Designing a minibinder for a Methylovulum cupredoxin domain protein

A protein surface that mixes exposed hydrophobic side chains with acidic and basic ones poses an awkward problem. Covering the nonpolar groups is favorable, but it also strips water from the charges beside them, and that cost has to be repaid. The target here, a cupredoxin domain-containing protein from Methylovulum, presented such a site to an 82-residue minibinder.

Target sequence, possibly a single domain of the protein: MNAYWKKCLLCLLLLTPLAATANAGPPVIVIKASKFLFQPSKIELKKGQTVILEFTSSDRMHGFSLPDFAVRADIEPGKPMRVSFTPDKAGSFAFRCDIFCGDGHEEMAGEIIVRDEG

Starting binder sequence: QKFKKILLRIVYTKITIDEILRLFRENGRVVLKYNGIPIRFLYIIRRFLVAEDDGKRFFFRIDKKGFLVRMSPEDYEKYAAQ

Predicted complex (target, then binder):
């Protein structure tokens, strides 16, 4: 008798929008630096949306420079580094390594694409 | 007697090697800003710039795009000797 009723209750629970338990803060984008690349090397953001960039390195010290937004970080092995910012203009903006890391250093770059949601 | 323009970017401040050398000749001292730290210019040799703050040396390479790129002392010794 109650098995059908219990299945209906479970369906209702599954249909409820999930508790958004966690509106814990800005999204975190993990960026891994190594010789001679950033992963990911292409990042899409929304204008006006604050994000946290979390940098890691598994090989040696690198730098991250995104001058169009005055964002920069030193990336040391074994020490994750976080920087937050809010992109305030749309477009495509280059970032690069700004600490020499070897003969492939000059090609260690990527791009942030900021979209205007309109 | 010909001079070359080199565009150097130090975080938050753009300055060229020619401007650094001109200011050094005129004032005997140039202070650069690197990541909010004032560092005193010492010399340039080839594609390398050396500066200091309170006895600590900072080494930079001028990359192909004209930016100053920080180097470790170990990398500086390796590449400046070539």
């Amino acid at each position: 008798m109650n098995a059908y009723w219990k299945k209906c209750l479970l369906c209702l629970l599954l249909l409820t929008p999930l508790a958004a338990t966690a509106n814990a803060g800005p999204p975190v984008i993990v960026i891994k630096a190594s010789k001679f690349l950033f992963q990911p090397s292409k990042i899409e953001l929304k204008k006006g949306q604050t994000v946290i960039l979390e940098f890691t390195s598994s090989d040696r010290m690198h730098g991250f420079s995104l001058p169009d937004f005055a964002v920069r970080a030193d990336i040391e092995p074994g020490k994750p580094m976080r920087v937050s910012f809010t992109p305030d203009k749309a477009g495509s903006f280059a970032f690069r390594c700004d600490i020499f890391c070897g003969d492939g250093h000059e090609e260690m770059a990527g791009e942030i694409i900021v979209r205007d949601e309109g | 007697q010909k001079f070359k323009k080199i565009l150097l970017r130090i975080v938050y401040t753009k300055i060229t090697i020619d401007e650094i050398l001109r200011l050094f000749r005129e004032n005997g001292r140039v202070v650069l800003k690197y990541n909010g730290i004032p560092i005193r210019f010492l010399y340039i040799i080839r594609r390398f710039l050396v500066a200091e703050d309170d006895g600590k040396r900072f080494f930079f390479r001028i990359d192909k795009k004209g930016f100053l790129v920080r180097m470790s002392p170990e990398d500086y010794e390796k590449y400046a000797a070539q």

All the structures and binding effects described here were computed rather than measured. Each round made one or more swaps in the parent sequence, meaning the best design up to that point, and was judged against it.

Round 1 made the swap Y79R in the binder's second helix, where Tyr79 lay against target Phe100. Its predicted effect on binding was neutral. Arg79 found no lasting partner, and the binder shifted, losing other contacts with target Phe100 and His105. Meanwhile it reached target Ile99 and Met61, and its Lys56 formed a salt bridge with target Asp74. These gains may have offset the losses. The swap was not kept.

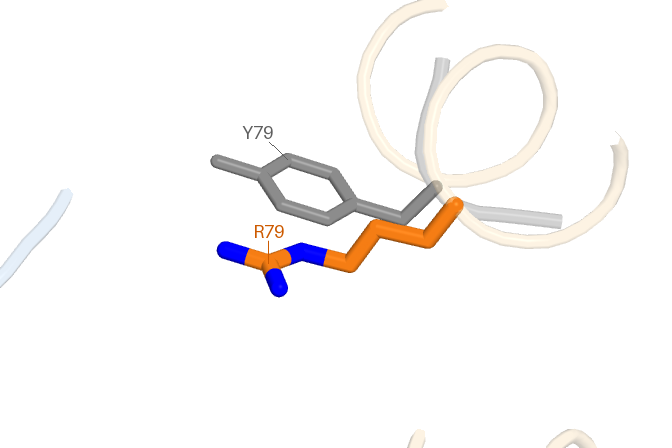
Y79R, with the old binder laid onto the new pose, shows the old side chain in gray and the new in orange, while target residues, blue in close-ups, are too distant to be drawn. Each close-up shows one of several predicted models, with close polar atoms joined by dashes; the description keeps to bonds found in a majority of the models.

Round 2 tried S72T at a binder loop serine that had no stable contact with the target. The mutant was classified as affinity-enhancing in the prediction. Thr72 rested against target Met61, probably because the extra methyl group of threonine offered a small nonpolar surface to the methionine. S72T entered the parent sequence.

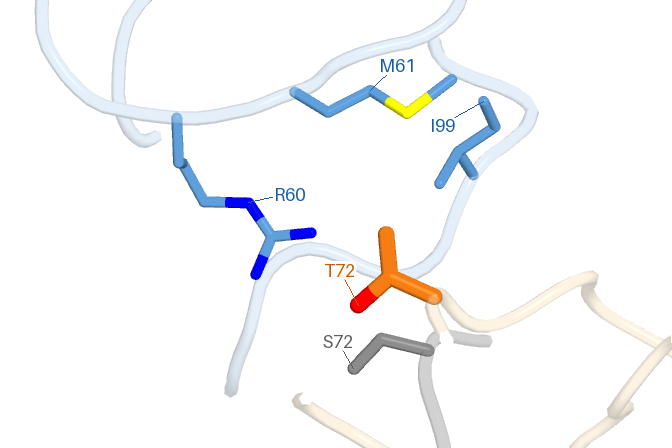
S72T is shown with target Arg60, Met61 and Ile99.

Round 3 combined V69I+D75E+Y79R. Binder Val69, in the sixth strand, had touched target Ile99, Phe100 and His105. In the second helix, Asp75 had formed a salt bridge with target Arg60, and Tyr79 had met target Phe100. Under these swaps, predicted affinity went down sharply. The variant could not be placed reliably on the target, so its contacts were unknown. Since Y79R alone had been neutral, the extra bulk at 69 or extra length at 75 may have spoiled the fit, although the combination could also have been responsible. The parent sequence stood.

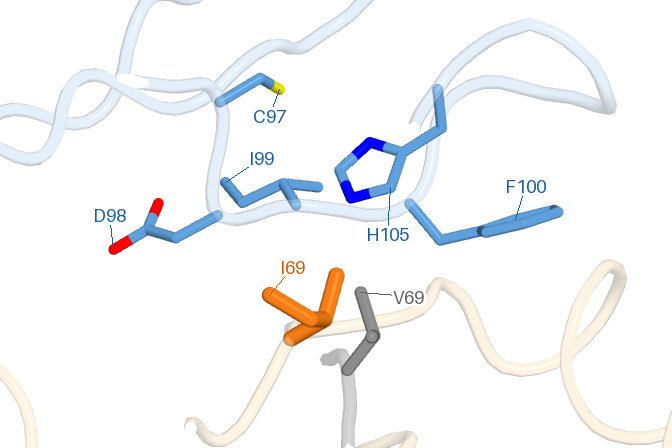
V69I is shown with target Cys97, Asp98, Ile99, Phe100 and His105.

Round 4 introduced D18E in the binder's first helix, where Asp18 had no regular partner on the target. The computed binding call was essentially no change. Glu18 had no partner either, and preserving the charge away from the interface presumably altered little. Asp18 was retained.

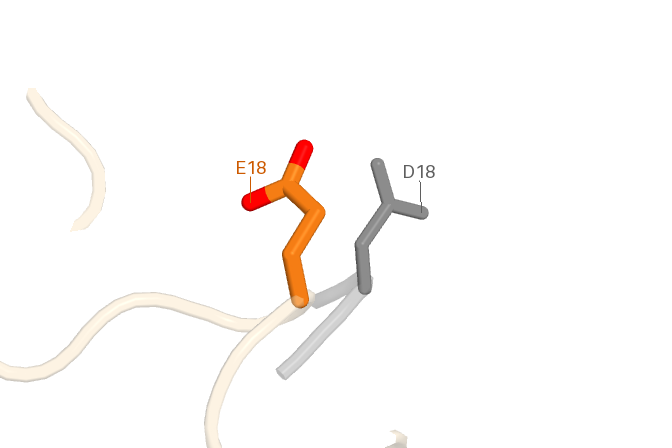
D18E is shown with no target residue near enough to draw.

Round 5 tested Y12S+V31I+I37L. Binder Tyr12, in a loop, had leaned on target Ser65, Arg96 and Asp98, whereas the strand residues Val31 and Ile37 had not engaged the target. The variant showed no appreciable change in predicted affinity. None of the new side chains made a lasting contact, which suggested that the tyrosine's packing was dispensable, unless the other swaps made up for it. None was carried forward.

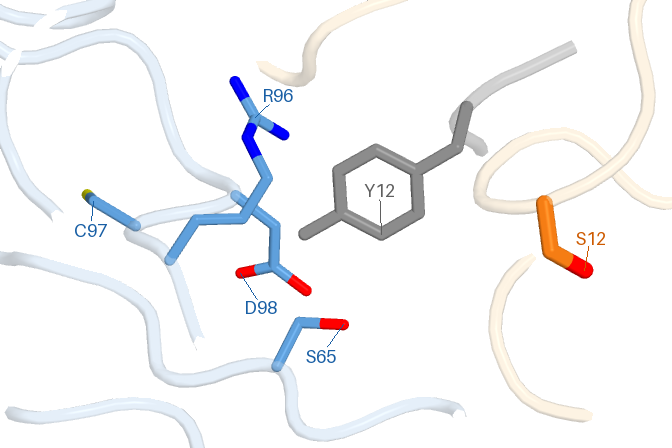
Y12S is shown with target Ser65, Arg96, Cys97 and Asp98.

Round 6 made R70Y+T72V+Y79V. Binder Arg70, in the sixth strand, had paired with target Asp74, close to the like charge of target Arg72, and its backbone had hydrogen-bonded to that of target Phe100. Binder Thr72 and Tyr79 had touched target Met61 and Phe100, respectively. The predicted effect on binding was unfavorable. Tyr70 kept the backbone bond and met target Ile99, but the salt bridge was gone. Val72 only grazed target Arg60 and Met61, and Val79 lost touch with Phe100. Weaker charge pairing and thinner packing could each have contributed, and the set was dropped.

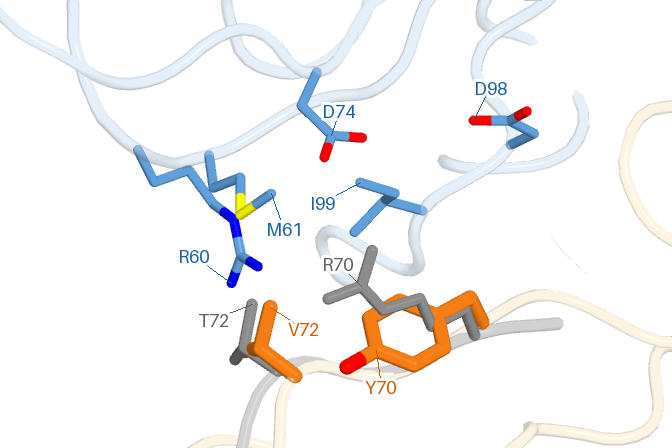
R70Y and T72V are shown with target Arg60, Met61, Asp74, Asp98 and Ile99.

Round 7 brought A51G+R61M+I62V into the binder's fourth and fifth strands. Of the old residues, only Arg61 had contacted the target, at Phe100. The mutant was predicted to be affinity-enhancing. Binder Met61 still lay against that ring, and nearby Asp63 gained a hydrogen bond to target His105 and packing against His105 and Glu106. Binder Val69 let go of target Ile99, and Thr72 of target Met61. Methionine plausibly suited the aromatic surface by offering a long, flexible chain without a charge, but its share could not be separated from that of the other swaps. All three joined the parent sequence.

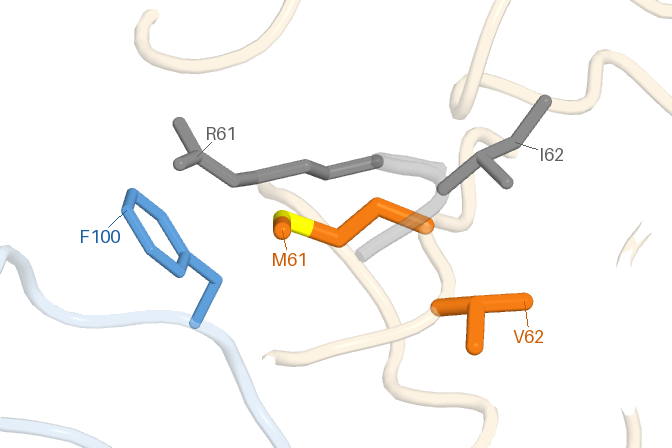
R61M and I62V are shown with target Phe100.

Round 8 examined Y12I+D63F+Y79F. Binder Tyr12 by then touched target Pro67, and Tyr79 still met Phe100. Binder Asp63, in the fifth strand, had a salt bridge to target Arg96 and a hydrogen bond to His105, while lying against the similarly charged Glu106. Under these swaps, modelled affinity fell steeply. The binder shifted, Ile12 made no stable contact, and Phe79 stayed on target Phe100. Phe63 touched target Phe100, His105 and Glu106 without the aspartate's polar bonds, and binder Lys64 and Lys65 lost their hydrogen bonds to Glu106. Added nonpolar contact apparently could not replace this polar network. The swaps were discarded.

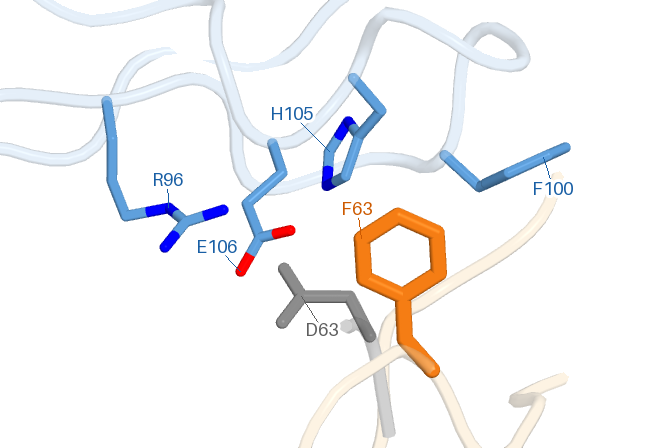
D63F is shown with target Arg96, Phe100, His105 and Glu106.

Round 9 tried Y12S+I45Y+D53H. Binder Tyr12 had rested on target Pro67, while the strand residues Ile45 and Asp53 had no persistent target contacts. The computed binding call was a gain. Ser12 merely brushed target Ser65 and Arg96, and neither Tyr45 nor His53 engaged the target, so the contacts did not explain the result. Y12S had also been part of a neutral set in round 5 and could not be credited alone. The variant became the parent sequence.

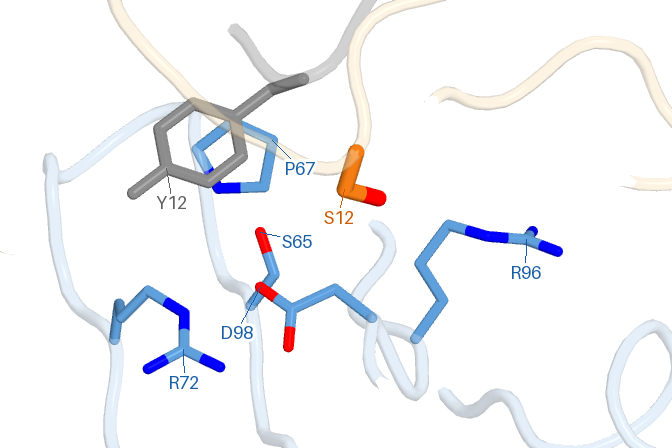
Y12S is shown with target Ser65, Pro67, Arg72, Arg96 and Asp98.

Round 10 combined F67Q+R70L+Y79H. Binder Phe67, in the sixth strand, had lain against target Arg96, Arg70 had paired backbone to backbone with target Asp98 and Phe100, and Tyr79 had touched Phe100. The variant showed a large loss in predicted affinity. No dependable bound arrangement emerged. An aromatic ring is a good partner for arginine, so removing Phe67 may have mattered, but the other swaps could equally have disturbed the fit around target Phe100. The parent sequence was unchanged.

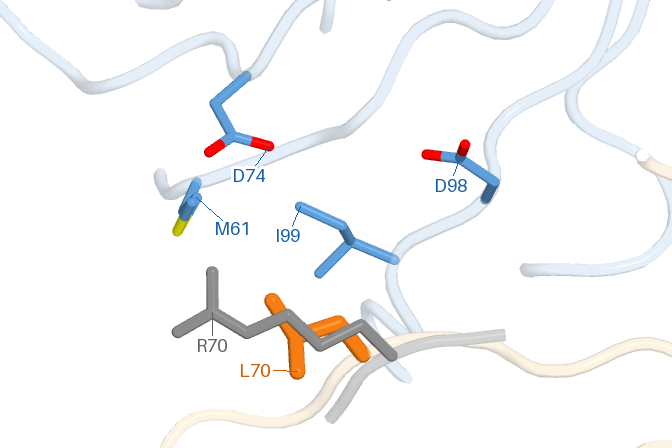
R70L, with the variant laid onto the earlier design's pose, is shown with target Met61, Asp74, Asp98 and Ile99.

Round 11 made D63Q+K65L+R70Y. Binder Asp63 had hydrogen-bonded to target His105, the loop residue Lys65 had bonded to the backbone of target Glu106 and paired with Glu107, and Arg70 had held the backbone of target Asp98 and Phe100. The predicted effect was strongly unfavorable. Gln63 only touched Glu106, Leu65 had no partner, and Tyr70 met target Ile99 and kept the bond to Phe100 but not to Asp98. Binder Tyr34 and Asn35 also lost hydrogen bonds to target Asp74. This widespread loss of polar pairing was the likely cause, and the set was rejected.

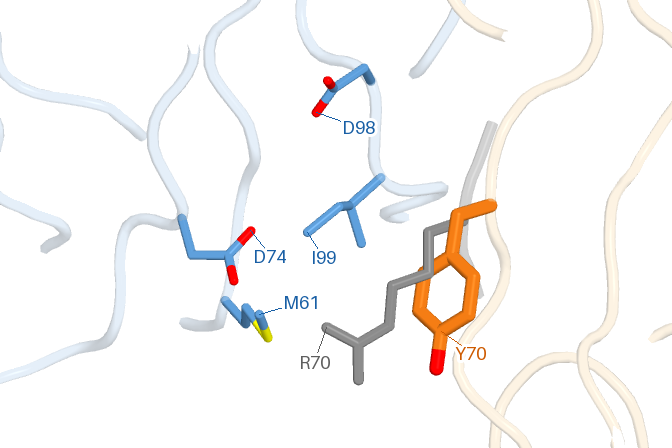
R70Y is shown with target Met61, Asp74, Asp98 and Ile99.

Round 12 tested K64R+R70H+M71L. In the binder's loops, Lys64 had made packing contact and a backbone hydrogen bond with target Glu106, and Met71 had touched target Phe100. Arg70 had supplied the same backbone pairing as before. The mutant was classified as affinity-reducing in the prediction. All those contacts survived, and Arg64 even added a salt bridge to Glu106. Elsewhere, binder Ile10 and Val11 gained packing, but the hydrogen bonds from Asn35 to target Arg72 and from Asp63 to target His105 disappeared, as did the contact of Val69 with Phe100. These indirect losses may have outweighed the gains. The swaps were not kept.

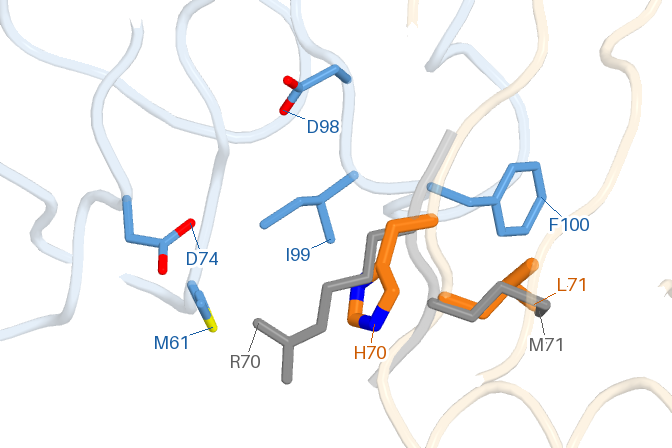
R70H and M71L are shown with target Met61, Asp74, Asp98, Ile99 and Phe100.

Round 13 introduced V11S at a binder loop valine that had touched target Asp98. Under this swap, predicted affinity held steady. Ser11 kept that contact and hydrogen-bonded to target Ser65 and Asp98, while binder Val69 came away from target Phe100. The new bonds perhaps only repaid the cost of taking polar groups out of water. Val11 stayed.

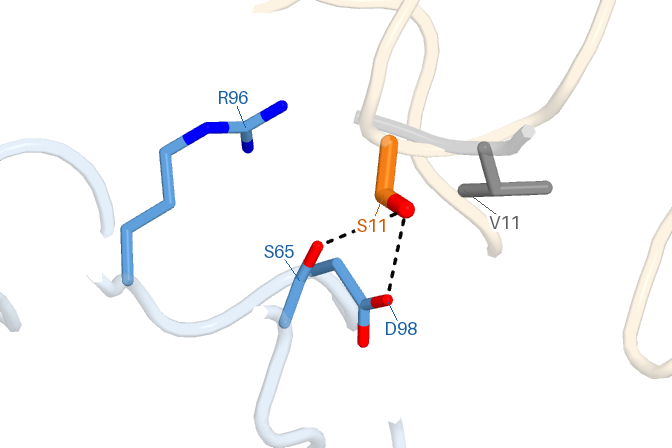
V11S is shown with target Ser65, Arg96 and Asp98.

Round 14 placed L21R+L32V+V50I in the binder's first helix and its second and fourth strands, where none of the old residues had engaged the target. The computed binding call was a gain. The new residues made no lasting target contacts either, but binder Ile10 settled against target Asp98 and Val11 against target Arg96, while Val69 left Phe100. A small adjustment within the binder's fold may have repositioned that loop, although the contacts established no cause. All three swaps were carried forward.

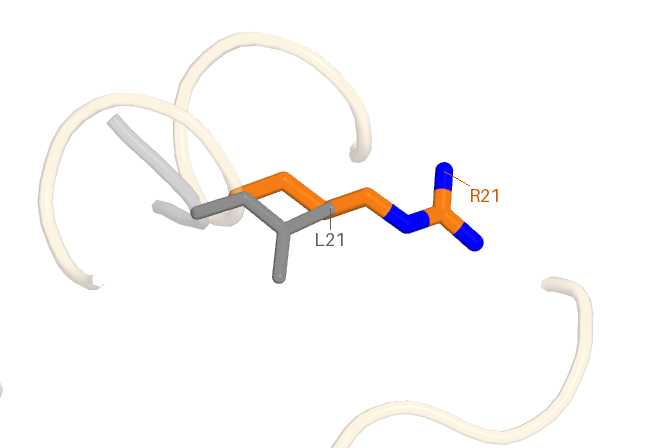
L21R is shown with no target residue near enough to draw.

Round 15 examined D63E+F67N+D75E. Binder Asp63 had contacted target His105 and Glu106, Phe67 had covered target Arg96, and Asp75 had paired with target Arg60 while touching Phe100. The variant showed a large loss in expected affinity. Glu63 kept the hydrogen bond to His105 and added a salt bridge to Arg96, and Glu75 kept its partners. Asn67, however, scarcely reached Arg96, and packing was lost between binder Ile10 and target Asp98 and between binder Lys64 and target Glu106. The missing ring was a plausible cause, as was strain from the longer acids. The parent sequence stood.

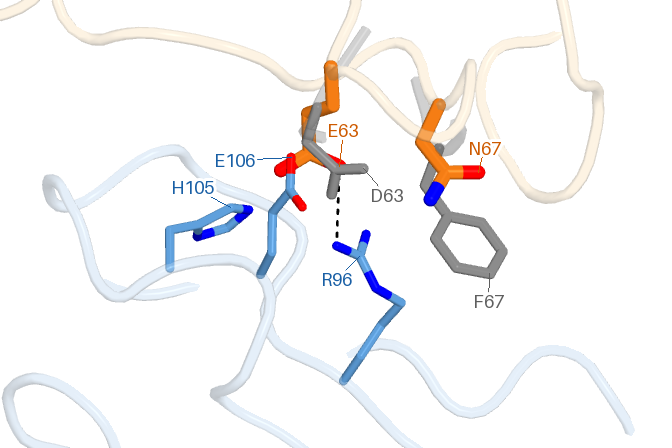
D63E and F67N are shown with target Arg96, His105 and Glu106.

Round 16 made M61N in the fifth strand, where binder Met61 had lain against target Phe100. The predicted effect on binding was strongly unfavorable. Asn61 made only glancing contact with the ring. Both arginine and methionine had packed there, so the position seemed to need a long side chain with a nonpolar stretch, which the short, polar asparagine lacked. Methionine was retained.

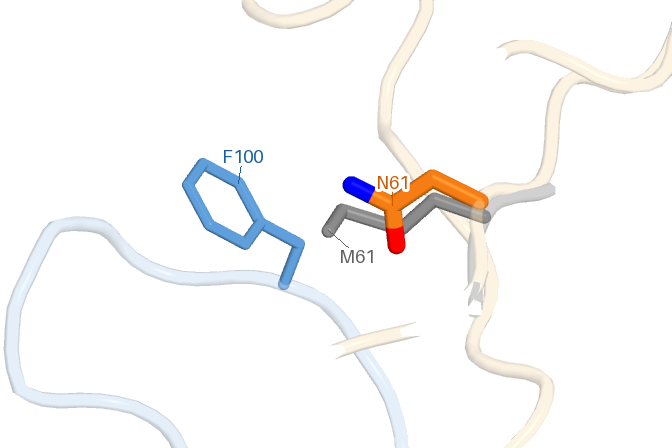
M61N is shown with target Phe100.

The best design was therefore that of round 14, carrying Y12S+L21R+L32V+I45Y+V50I+A51G+D53H+R61M+I62V+S72T. It was predicted to bind far better than the starting design, and its interface was modelled with confidence.

Final binder sequence: QKFKKILLRIVSTKITIDEIRRLFRENGRVVVKYNGIPIRFLYIYRRFLIGEHDGKRFFFMVDKKGFLVRMTPEDYEKYAAQ

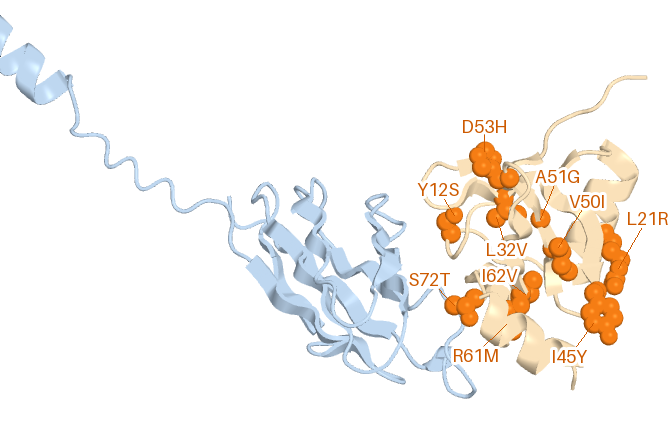
The whole final complex is shown with the target in pale blue, the binder in pale orange and the side chains that differ from the start as orange spheres.

The predictions favored a binder that surrounded target Phe100, here with its Met61, Met71, Asp75 and Tyr79. The clearest preference was for a long, largely nonpolar side chain at binder position 61, whereas Tyr79 could be exchanged for arginine in the starting design at little predicted cost. Beside this cluster, binder Arg70 paired with the backbone of target Asp98 and Phe100. Every variant that replaced it fared worse, even with the pairing intact, though each also carried other swaps.

Around that center, the predictions favored keeping aspartate at binder position 63 for target His105 and at 75 for target Arg60, an aromatic ring at 67 for target Arg96, and lysines at 64 and 65 for the acidic patch of target Glu106 and Glu107. These preferences also rested on combined swaps. Binder Ile10 and Val11 added packing around target Asp98, with serine tolerated at 11, and the untested Tyr34 and Asn35 offered polar partners to the patch formed by target Arg72 and Asp74. Swaps outside the interface were worth exploring, since a set of them improved predicted binding. The changes to avoid were a short polar residue at binder position 61 and sets that removed the ring at 67, lengthened the interface aspartates or traded established polar partners for hydrophobic bulk.